# Antibody Fv designs against a Pentapetalae proteinase inhibitor

Target, a proteinase inhibitor from Pentapetalae: MSCEGKTSWPELVGVEGEVAEETIERENPTVNVVVVKENAKGDTQFRCNRVRVRVNKNGIVTMTPQIG

Starting Fv, numbered sequentially along each chain: VH: QVQLQESGPGLVKPSETLSLTCTVSGGSISKLLQYWGWIRQPPGKGLEWIGSISYSGRAKYNPSLKSRVTISVDTSKNQFSLKMNSMTAADTAVYYCARLDLGYDPSGRFLEYLYFAYWGQGTLVTVSS VL: QSALTQPPSVSGAPGQRVAISCTGSSAILGNPENIHWYQQLPRTAPKLLIYGASNRPSGVPDRFSGSQSGTSASLVITGLQPEDEADYFCQSYDDNLKAWVFGTGTKVTVL

Folding the sequences together gives this model.
């Protein structure tokens, strides 16, 4: 499956979640970004138009954001 | 139990600035992953999202209104506010504040889109000379 | 212009079934997680009724149900009660506009 544009943001681990959200939206405008707690359970479908930004209790990104 | 209450003037003259405040009780406006919004409803018409502000103070605006709207937060008073410049008769509406929530389905999985979970009672703003 | 269209009104006798449609593009209504419904009783604020197409918040009676198919969502009220007389709005986030959008609204009249 091939998605448009940048698909992964490993450089955003350790960044504040909303800063990461803004960066992802700027670098790939085709995706919807949702910020969630790091352990939140989501569906297992793959979608080219979404990026989940997972944050700890301090709002800091703990996992590489990526399309999926 | 989170509750929201709008306050501000009910009458605004044309070309002047509307200023409204939403007071939040039963919860903190700066709690992680909490989002707060303003919606309006002209008489006899539907609902229009104006803008929202996040727990960290980052605002997003309806593109159709962005040029004249500012939303801000005052964490010390547990309040968020709306300013709307250049008011006209077309801006006469009931103005609501609301909390946006990330939802969970019955299996405990989050939904990827926010919705307006709790609403204030609304305040009528009339724009008249 | 609203991206989400609803019939202006529907009516039914007490105990009957009414259905309210919400139509729009598949980019919006194709994802059931992006479909929410609100009830607005006369002279009151809207209240969340259904989220994610079919989920009921606590306190919402099970005679209210929702579904999604294609570019359409539906809210169904069975066993219609006089207190269900209200305006009903669907709502979604429009990824192209980067804006939350509400449907045109449907007035339910109980005969």
């Amino acid at each position: 499956m091939s998605c448009e544009g940048k698909t992964s943001w490993p450089e955003l681990v350790g960044v504040e979640g909303e800063v990461a959200e803004e960066t992802i939206e700027r670098e790939n405008p085709t995706v919807n970004v949702v910020v969630v707690k790091e352990n939140a359970k989501g569906d297992t479908q793959f979608r080219c138009n979404r990026v989940r930004v997972r944050v700890n209790k301090n709002g800091i990104v703990t996992m590489t954001p990526q399309i999926g | 139990q989170v509750q929201l209450q709008e306050s501000g003037p009910g009458l605004v003259k044309p070309s002047e600035t509307l200023s409204l405040t939403c007071t939040v009780s039963g919860g903190s406006i700066s709690k992680l992953l909490q989002y707060w919004g303003w919606i309006r409803q002209p008489p006899g018409k539907g609902l229009e999202w104006i803008g929202s502000i996040s727990y960290s103070g980052r605002a997003k605006y309806n593109p159709s209104l962005k040029s004249r709207v500012t939303i801000s937060v005052d964490t010390s008073k547990n309040q968020f506010s709306l300013k709307m410049n250049s008011m006209t008769a077309a801006d006469t509406a009931v103005y609501y504040c609301a909390r946006l929530d990330l939802g969970y389905d019955p299996s405990g999985r989050f939904l990827e889109y926010l919705y307006f979970a709790y609403w204030g009672q609304g305040t009528l703003v009339t724009v008249s000379s | 212009q609203s991206a989400l269209t609803q019939p202006p009104s529907v009516s039914g006798a007490p105990g009957q079934r009414v259905a309210i449609s919400c139509t729009g593009s598949s980019a919006i209504l194709g994802n059931p997680e992006n479909i929410h419904w609100y009830q607005q009783l006369p002279r009151t604020a809207p209240k969340l009724l259904i989220y994610g197409a079919s989920n009921r918040p606590s306190g919402v009676p099970d005679r209210f149900s929702g579904s999604q198919s294609g570019t359409s969502a539906s809210l169904v009220i069975t066993g219609l009660q006089p207190e269900d007389e209200a305006d009903y709005f669907c709502q979604s986030y429009d990824d192209n506009l980067k804006a939350w959008v509400f449907g045109t609204g449907t007035k339910v009249t109980v005969l």

All structures here were modeled, so every effect on binding is a prediction rather than a measurement.

## 1. VL N34G

VL N34, in CDR-L1, had no steady contact with the target. With glycine there, predicted binding was greatly diminished against the starting design, the first reference.

Glycine made no contact either, but VH Y55 and Y113 lost their packing on target E18 and N32. The asparagine may have supported the loops indirectly.

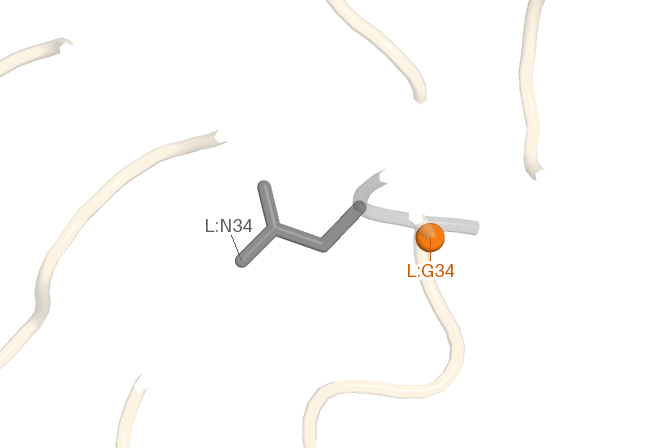
VL N34G, with the old binder laid onto the new pose (old side chain gray, new orange; target residues are blue in close-ups, but none is near enough here). These views use one predicted model apiece and draw its polar contacts as dashes; only those that persist from model to model count as bonds in the text.

## 2. VH F110S, VL N31S

VH F110, in CDR-H3, packed against target V36, A40, K41, G42 and R52, and formed a backbone hydrogen bond with K41. VL N31 grazed target R47. Modeled binding went down sharply.

VH S110 kept only the backbone bond, while VL S31 still grazed R47. Serine was probably too small to replace the ring, though neither edit was tested alone.

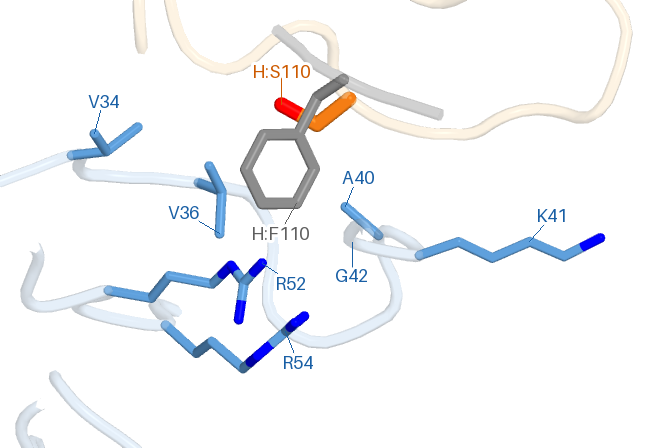
VH F110S with target V36, A40, K41, G42 and R52.

## 3. VH Y35W, VH F110I

VH Y35 lightly touched target E18 and V35, and VH F110 covered the patch from V36 to R52. The pair greatly weakened predicted binding.

VH W35 remained marginal. VH I110 packed only on target A40 and lost the K41 backbone bond, suggesting that a branched hydrophobe could not stand in for a flat ring.

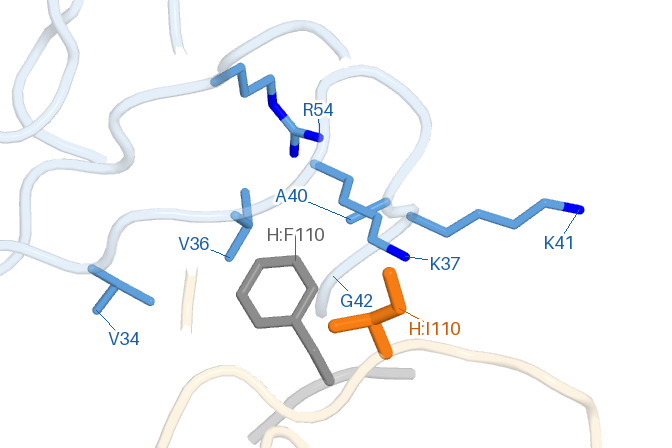
VH F110I with target V36, A40, K41 and G42.

## 4. VH S56Y, VH R109Y, VH F110Q

VH S56 hydrogen-bonded to target E18, VH R109 lay against K41 and G42 despite K41's like charge, and VH F110 packed next to it. All told, the variant was predicted to bind far more weakly.

No reliable pose emerged, so contacts could not explain the result.

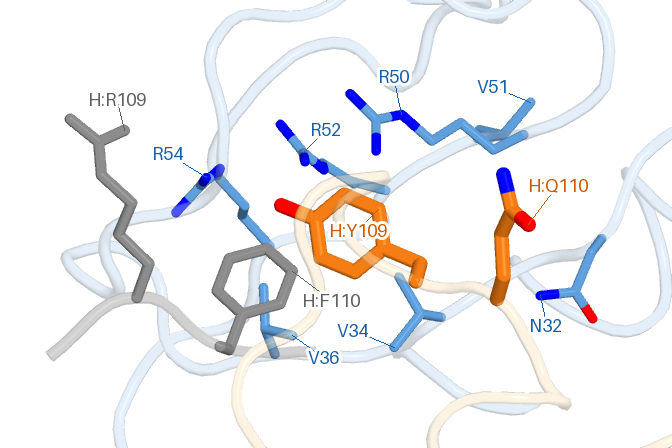
VH F110Q and R109Y, laid onto the earlier design's pose, with target V34, V36, R50 and R52.

## 5. VL N31Y, VL D95T

VL N31 and D95 only brushed target R47 and N32, respectively. This variant was a stronger predicted binder and became the reference.

VL Y31 packed on target R47 and hydrogen-bonded to N49. VL T95 packed on target N32 and made a backbone hydrogen bond to it, and VL Y93 gained a bond to N32 as well. Together, the edits probably gave VL a firmer hold on this polar patch.

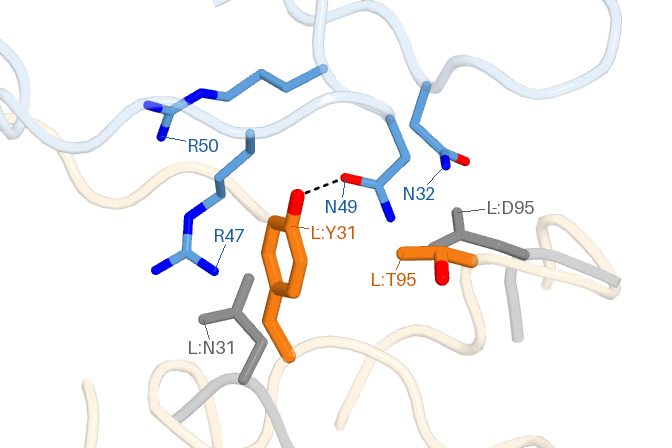
VL N31Y and D95T with target N32, R47 and N49.

## 6. VH S56A, VH F110Y, VL K98V

VH S56 bonded to target E18, VH F110 held its usual patch, and VL K98 bonded to the backbone of target P29 and V31 while packing on N32. Computed binding was greatly diminished.

VH A56 and VL V98 kept some packing but had no side-chain donors for those bonds. VH Y110 shifted to target K37 and A40, losing the K41 backbone bond. Any of these losses could have contributed.

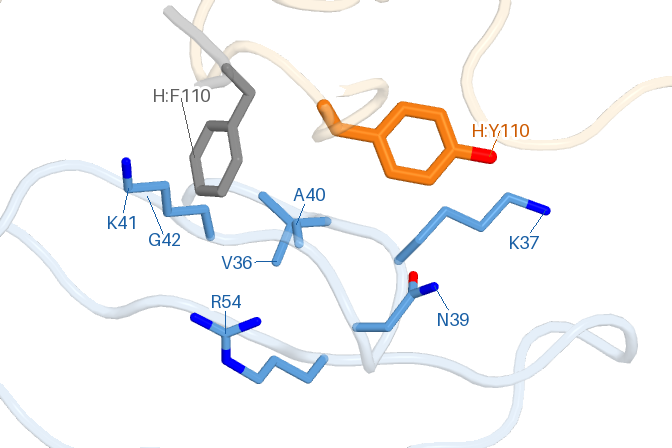
VH F110Y with target V36, K37, A40 and K41.

## 7. VH R58M, VL T95S, VL K98S

VH R58 packed on target E18 and V19 and formed a salt bridge with E22. VL T95 and K98 both contacted target N32. Predicted binding fell steeply.

The model could not place this variant with confidence. Losing a positive charge opposite the acidic helix was one plausible cause.

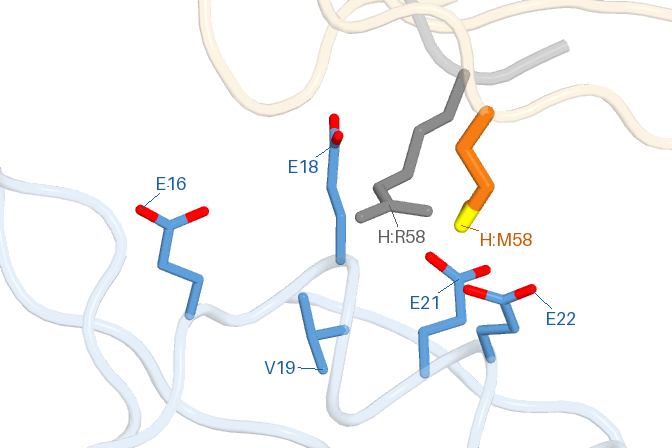
VH R58M with target E18, V19, E21 and E22.

## 8. VH S56R, VH L102Q, VL I28S

VH S56 bonded to target E18, VH L102 grazed V36, and VL I28 had no steady contact. The edits strengthened predicted binding, and all three entered the reference.

VH R56 formed a salt bridge with target E16 and a hydrogen bond to the N58 backbone. VH Q102 stayed peripheral and VL S28 made no steady contact. Arginine's reach and charge offered the likeliest explanation, although it was not isolated.

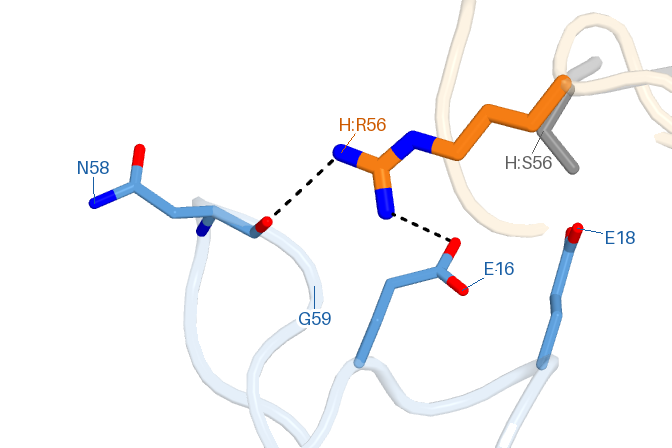
VH S56R with target E16, E18, N58 and G59.

## 9. VH R56S, VH Q102L, VL T95D

These edits restored three starting residues. VH R56 had paired with target E16, VH Q102 had skimmed V34 to V36, and VL T95 had packed on N32. All told, the variant bound far more weakly in the model.

VH S56 returned to target E18, and VH L102 had no steady contact. VL D95 gained a salt bridge with target R47, which apparently did not make up for the lost E16 bridge and N32 packing.

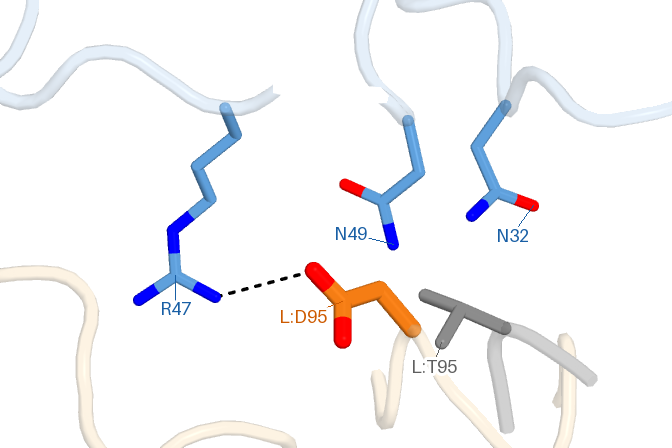
VL T95D with target N32, R47 and N49.

## 10. VL G30D

VL G30 made a backbone hydrogen bond to target R47. The variant was about level with the reference in predicted binding and was not kept.

Aspartate retained that bond and added a salt bridge with R47. The cost of shedding water from the two charges may have offset the gain.

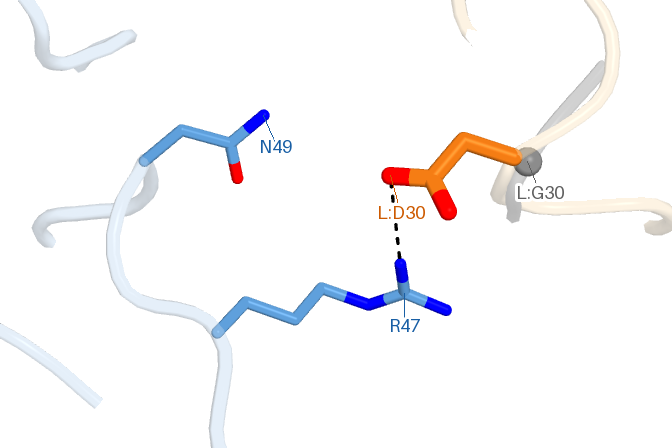
VL G30D with target R47 and N49.

## 11. VH L32Q, VH R109D, VH E112I

VH L32 packed on target K57 and G59. VH R109 packed on target K41 and bonded to the G42 backbone, while VH E112 packed on V34 and formed salt bridges with R50 and R52. Predicted binding was much diminished.

VH Q32 found backbone hydrogen bonds and VH D109 paired with target K41, but VH I112 had no steady contact. VH F110 also came away from target V36 and A40. The lost arginine bridges and looser packing probably outweighed the new bonds.

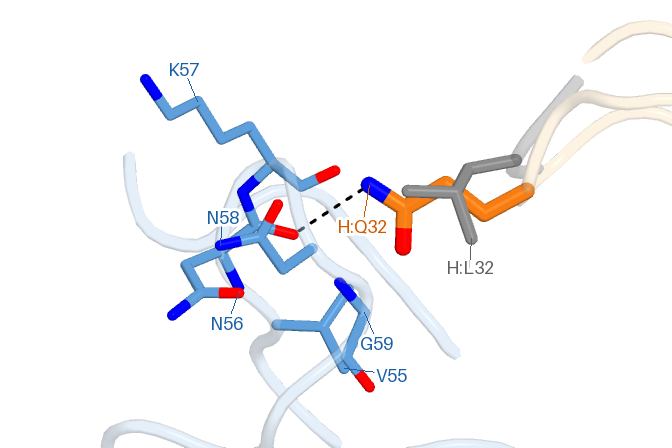
VH L32Q with target N56, K57 and G59.

## 12. VH L33E, VH Q102F

VH L33 packed along target V35, V36 and K37, and VH Q102 skimmed the same strand. Modeled binding dropped sharply.

VH E33 formed a salt bridge with target K37 but left both valines. VH F102 packed on V34, while VH L32 lost its packing. A carboxylate probably suited the valines poorly, though the bulky ring may also have disturbed the fit.

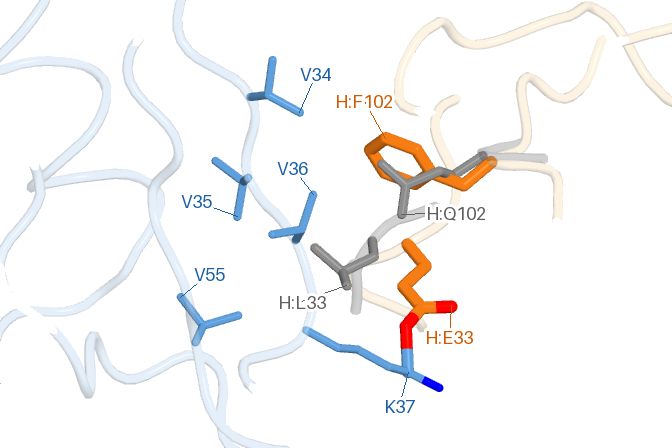
VH L33E and Q102F with target V34, V35, V36 and K37.

## 13. VH Y35E, VH F110Y, VL Y93I

VH Y35 grazed target E18 and V35, VH F110 covered its patch, and VL Y93 packed on and bonded to target N32. The edits greatly weakened predicted binding.

Unlike in design 6, VH Y110 kept most of the ring's contacts, and it hydrogen-bonded to target R52. VH E35 and VL I93 made no steady contacts. Losing the bond to N32, or placing an acid near target E18, seemed the likelier cause.

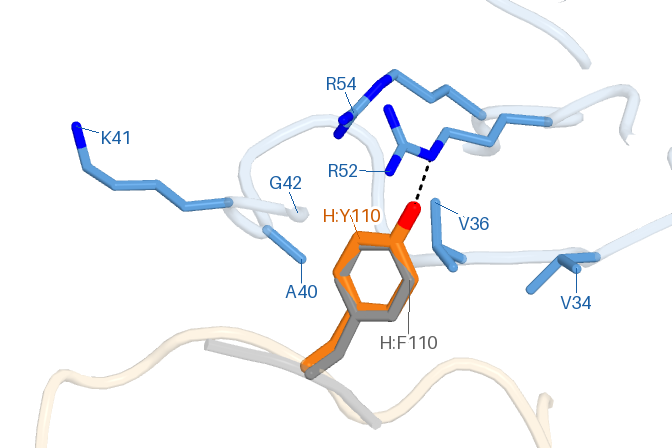
VH F110Y with target V36, A40, K41, G42 and R52.

## 14. VH L32D, VH Y35G, VL T95K

VH L32 rested on target K57 and G59, VH Y35 sat at the interface margin, and VL T95 held target N32. All told, the variant was expected to bind far more weakly.

With no dependable pose, the cause remained open. Glycine may have removed loop support, and lysine may have been repelled by target R47.

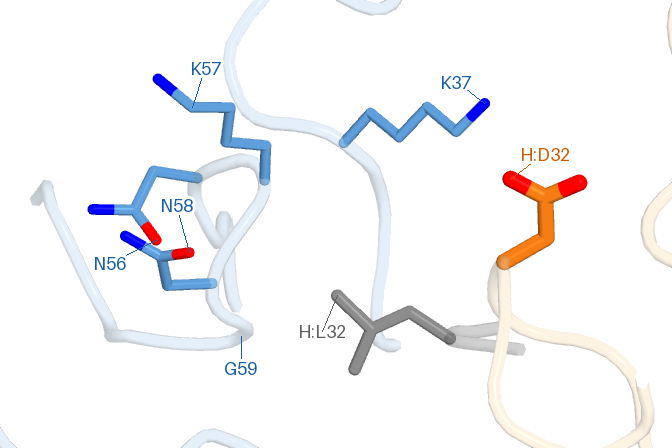
VH L32D with target K57, N58 and G59.

## 15. VH L32Q

VH L32 packed on target K57 and G59. With this edit alone, predicted binding was little different from that of the reference, which stayed in place.

Glutamine exchanged the packing for hydrogen bonds to the backbone of target N56 and G59, apparently an even trade. This pointed to VH R109D, E112I or both as the problem in design 11.

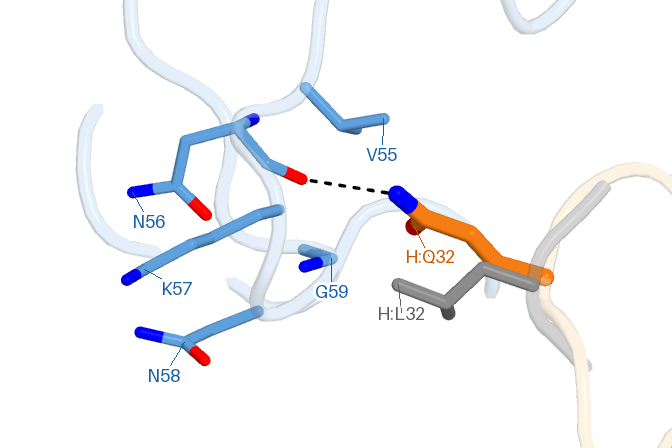
VH L32Q with target N56, K57 and G59.

## 16. VH L32K, VH Y104F

VH L32 lay on the target's K57 loop, and VH Y104 just reached target K37. Computed binding was diminished.

VH K32 packed on target K57 to G59 and bonded to the K57 backbone, but VH R56 lost its bond to target N58, and VH F104 had no steady contact. Lysine may have crowded the loop with positive charge, or the missing hydroxyl may have mattered.

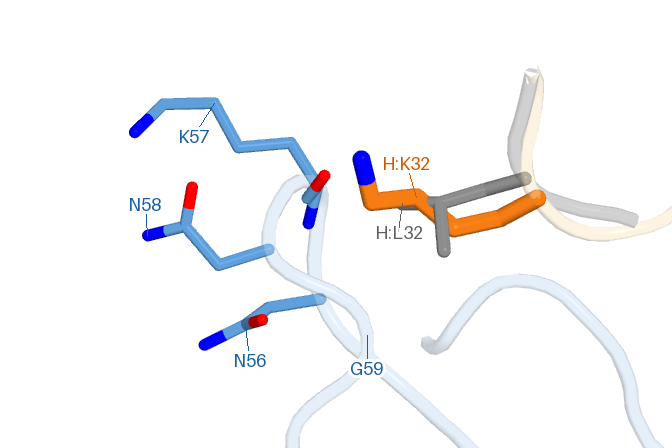
VH L32K with target K57, N58 and G59.

## 17. VL W100Y

VL W100, in CDR-L3, made no steady target contact. Predicted binding went up, and the variant became the reference.

Tyrosine made no steady contact either, but VH R58 gained a salt bridge with target E25 and VH Y113 packed on V34. The smaller ring may have let the VH loops settle differently; the contacts did not establish how.

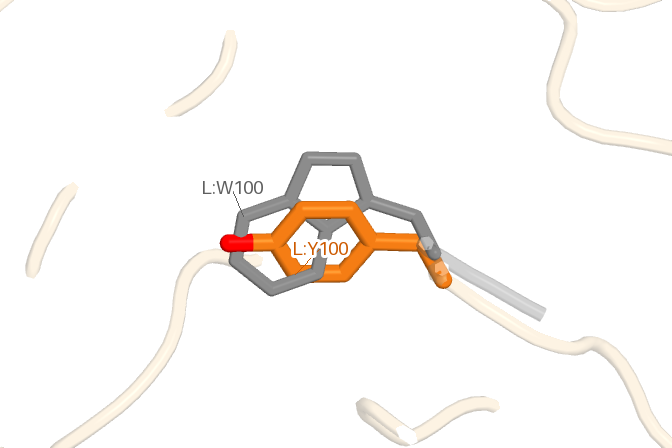
VL W100Y, with no target residue close enough to be drawn.

## Final design

Design 17 was the best overall, with a confidently modeled interface and far stronger predicted binding than the start. It carried VH S56R and L102Q, and VL I28S, N31Y, D95T and W100Y.

Final sequence: VH: QVQLQESGPGLVKPSETLSLTCTVSGGSISKLLQYWGWIRQPPGKGLEWIGSISYRGRAKYNPSLKSRVTISVDTSKNQFSLKMNSMTAADTAVYYCARLDQGYDPSGRFLEYLYFAYWGQGTLVTVSS VL: QSALTQPPSVSGAPGQRVAISCTGSSASLGYPENIHWYQQLPRTAPKLLIYGASNRPSGVPDRFSGSQSGTSASLVITGLQPEDEADYFCQSYDTNLKAYVFGTGTKVTVL

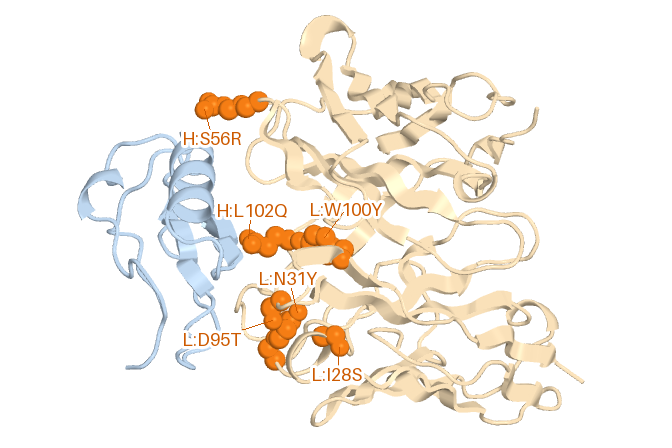
The final complex, with the target pale blue, the binder pale orange and side chains that differ from the start as orange spheres.

## What the predictions favor

The predictions favored long, positive side chains at VH 56, 58 and 60, facing target E16, E21, E22 and E25, and an acid at VH 112 for target R50 and R52. They favored leucine at VH 33 against target V35 and V36, and phenylalanine at VH 110 over V36, A40, K41, G42 and R52. Every design replacing that phenylalanine fared far worse, though each carried other edits.

On VL, they favored the neutral, polar Y93 and T95 around target N32, with K98 bonding to the nearby backbone. VL Y31 arrived with a gain but had no steady contact in the final model. VH 32 tolerated leucine or glutamine.

The models argued against trading packing or existing bonds for a new salt bridge, and even an added bridge to target R47 brought no clear gain. Positions without direct contact also mattered: glycine was disfavored at VL 34, and tyrosine was preferred to tryptophan at VL 100.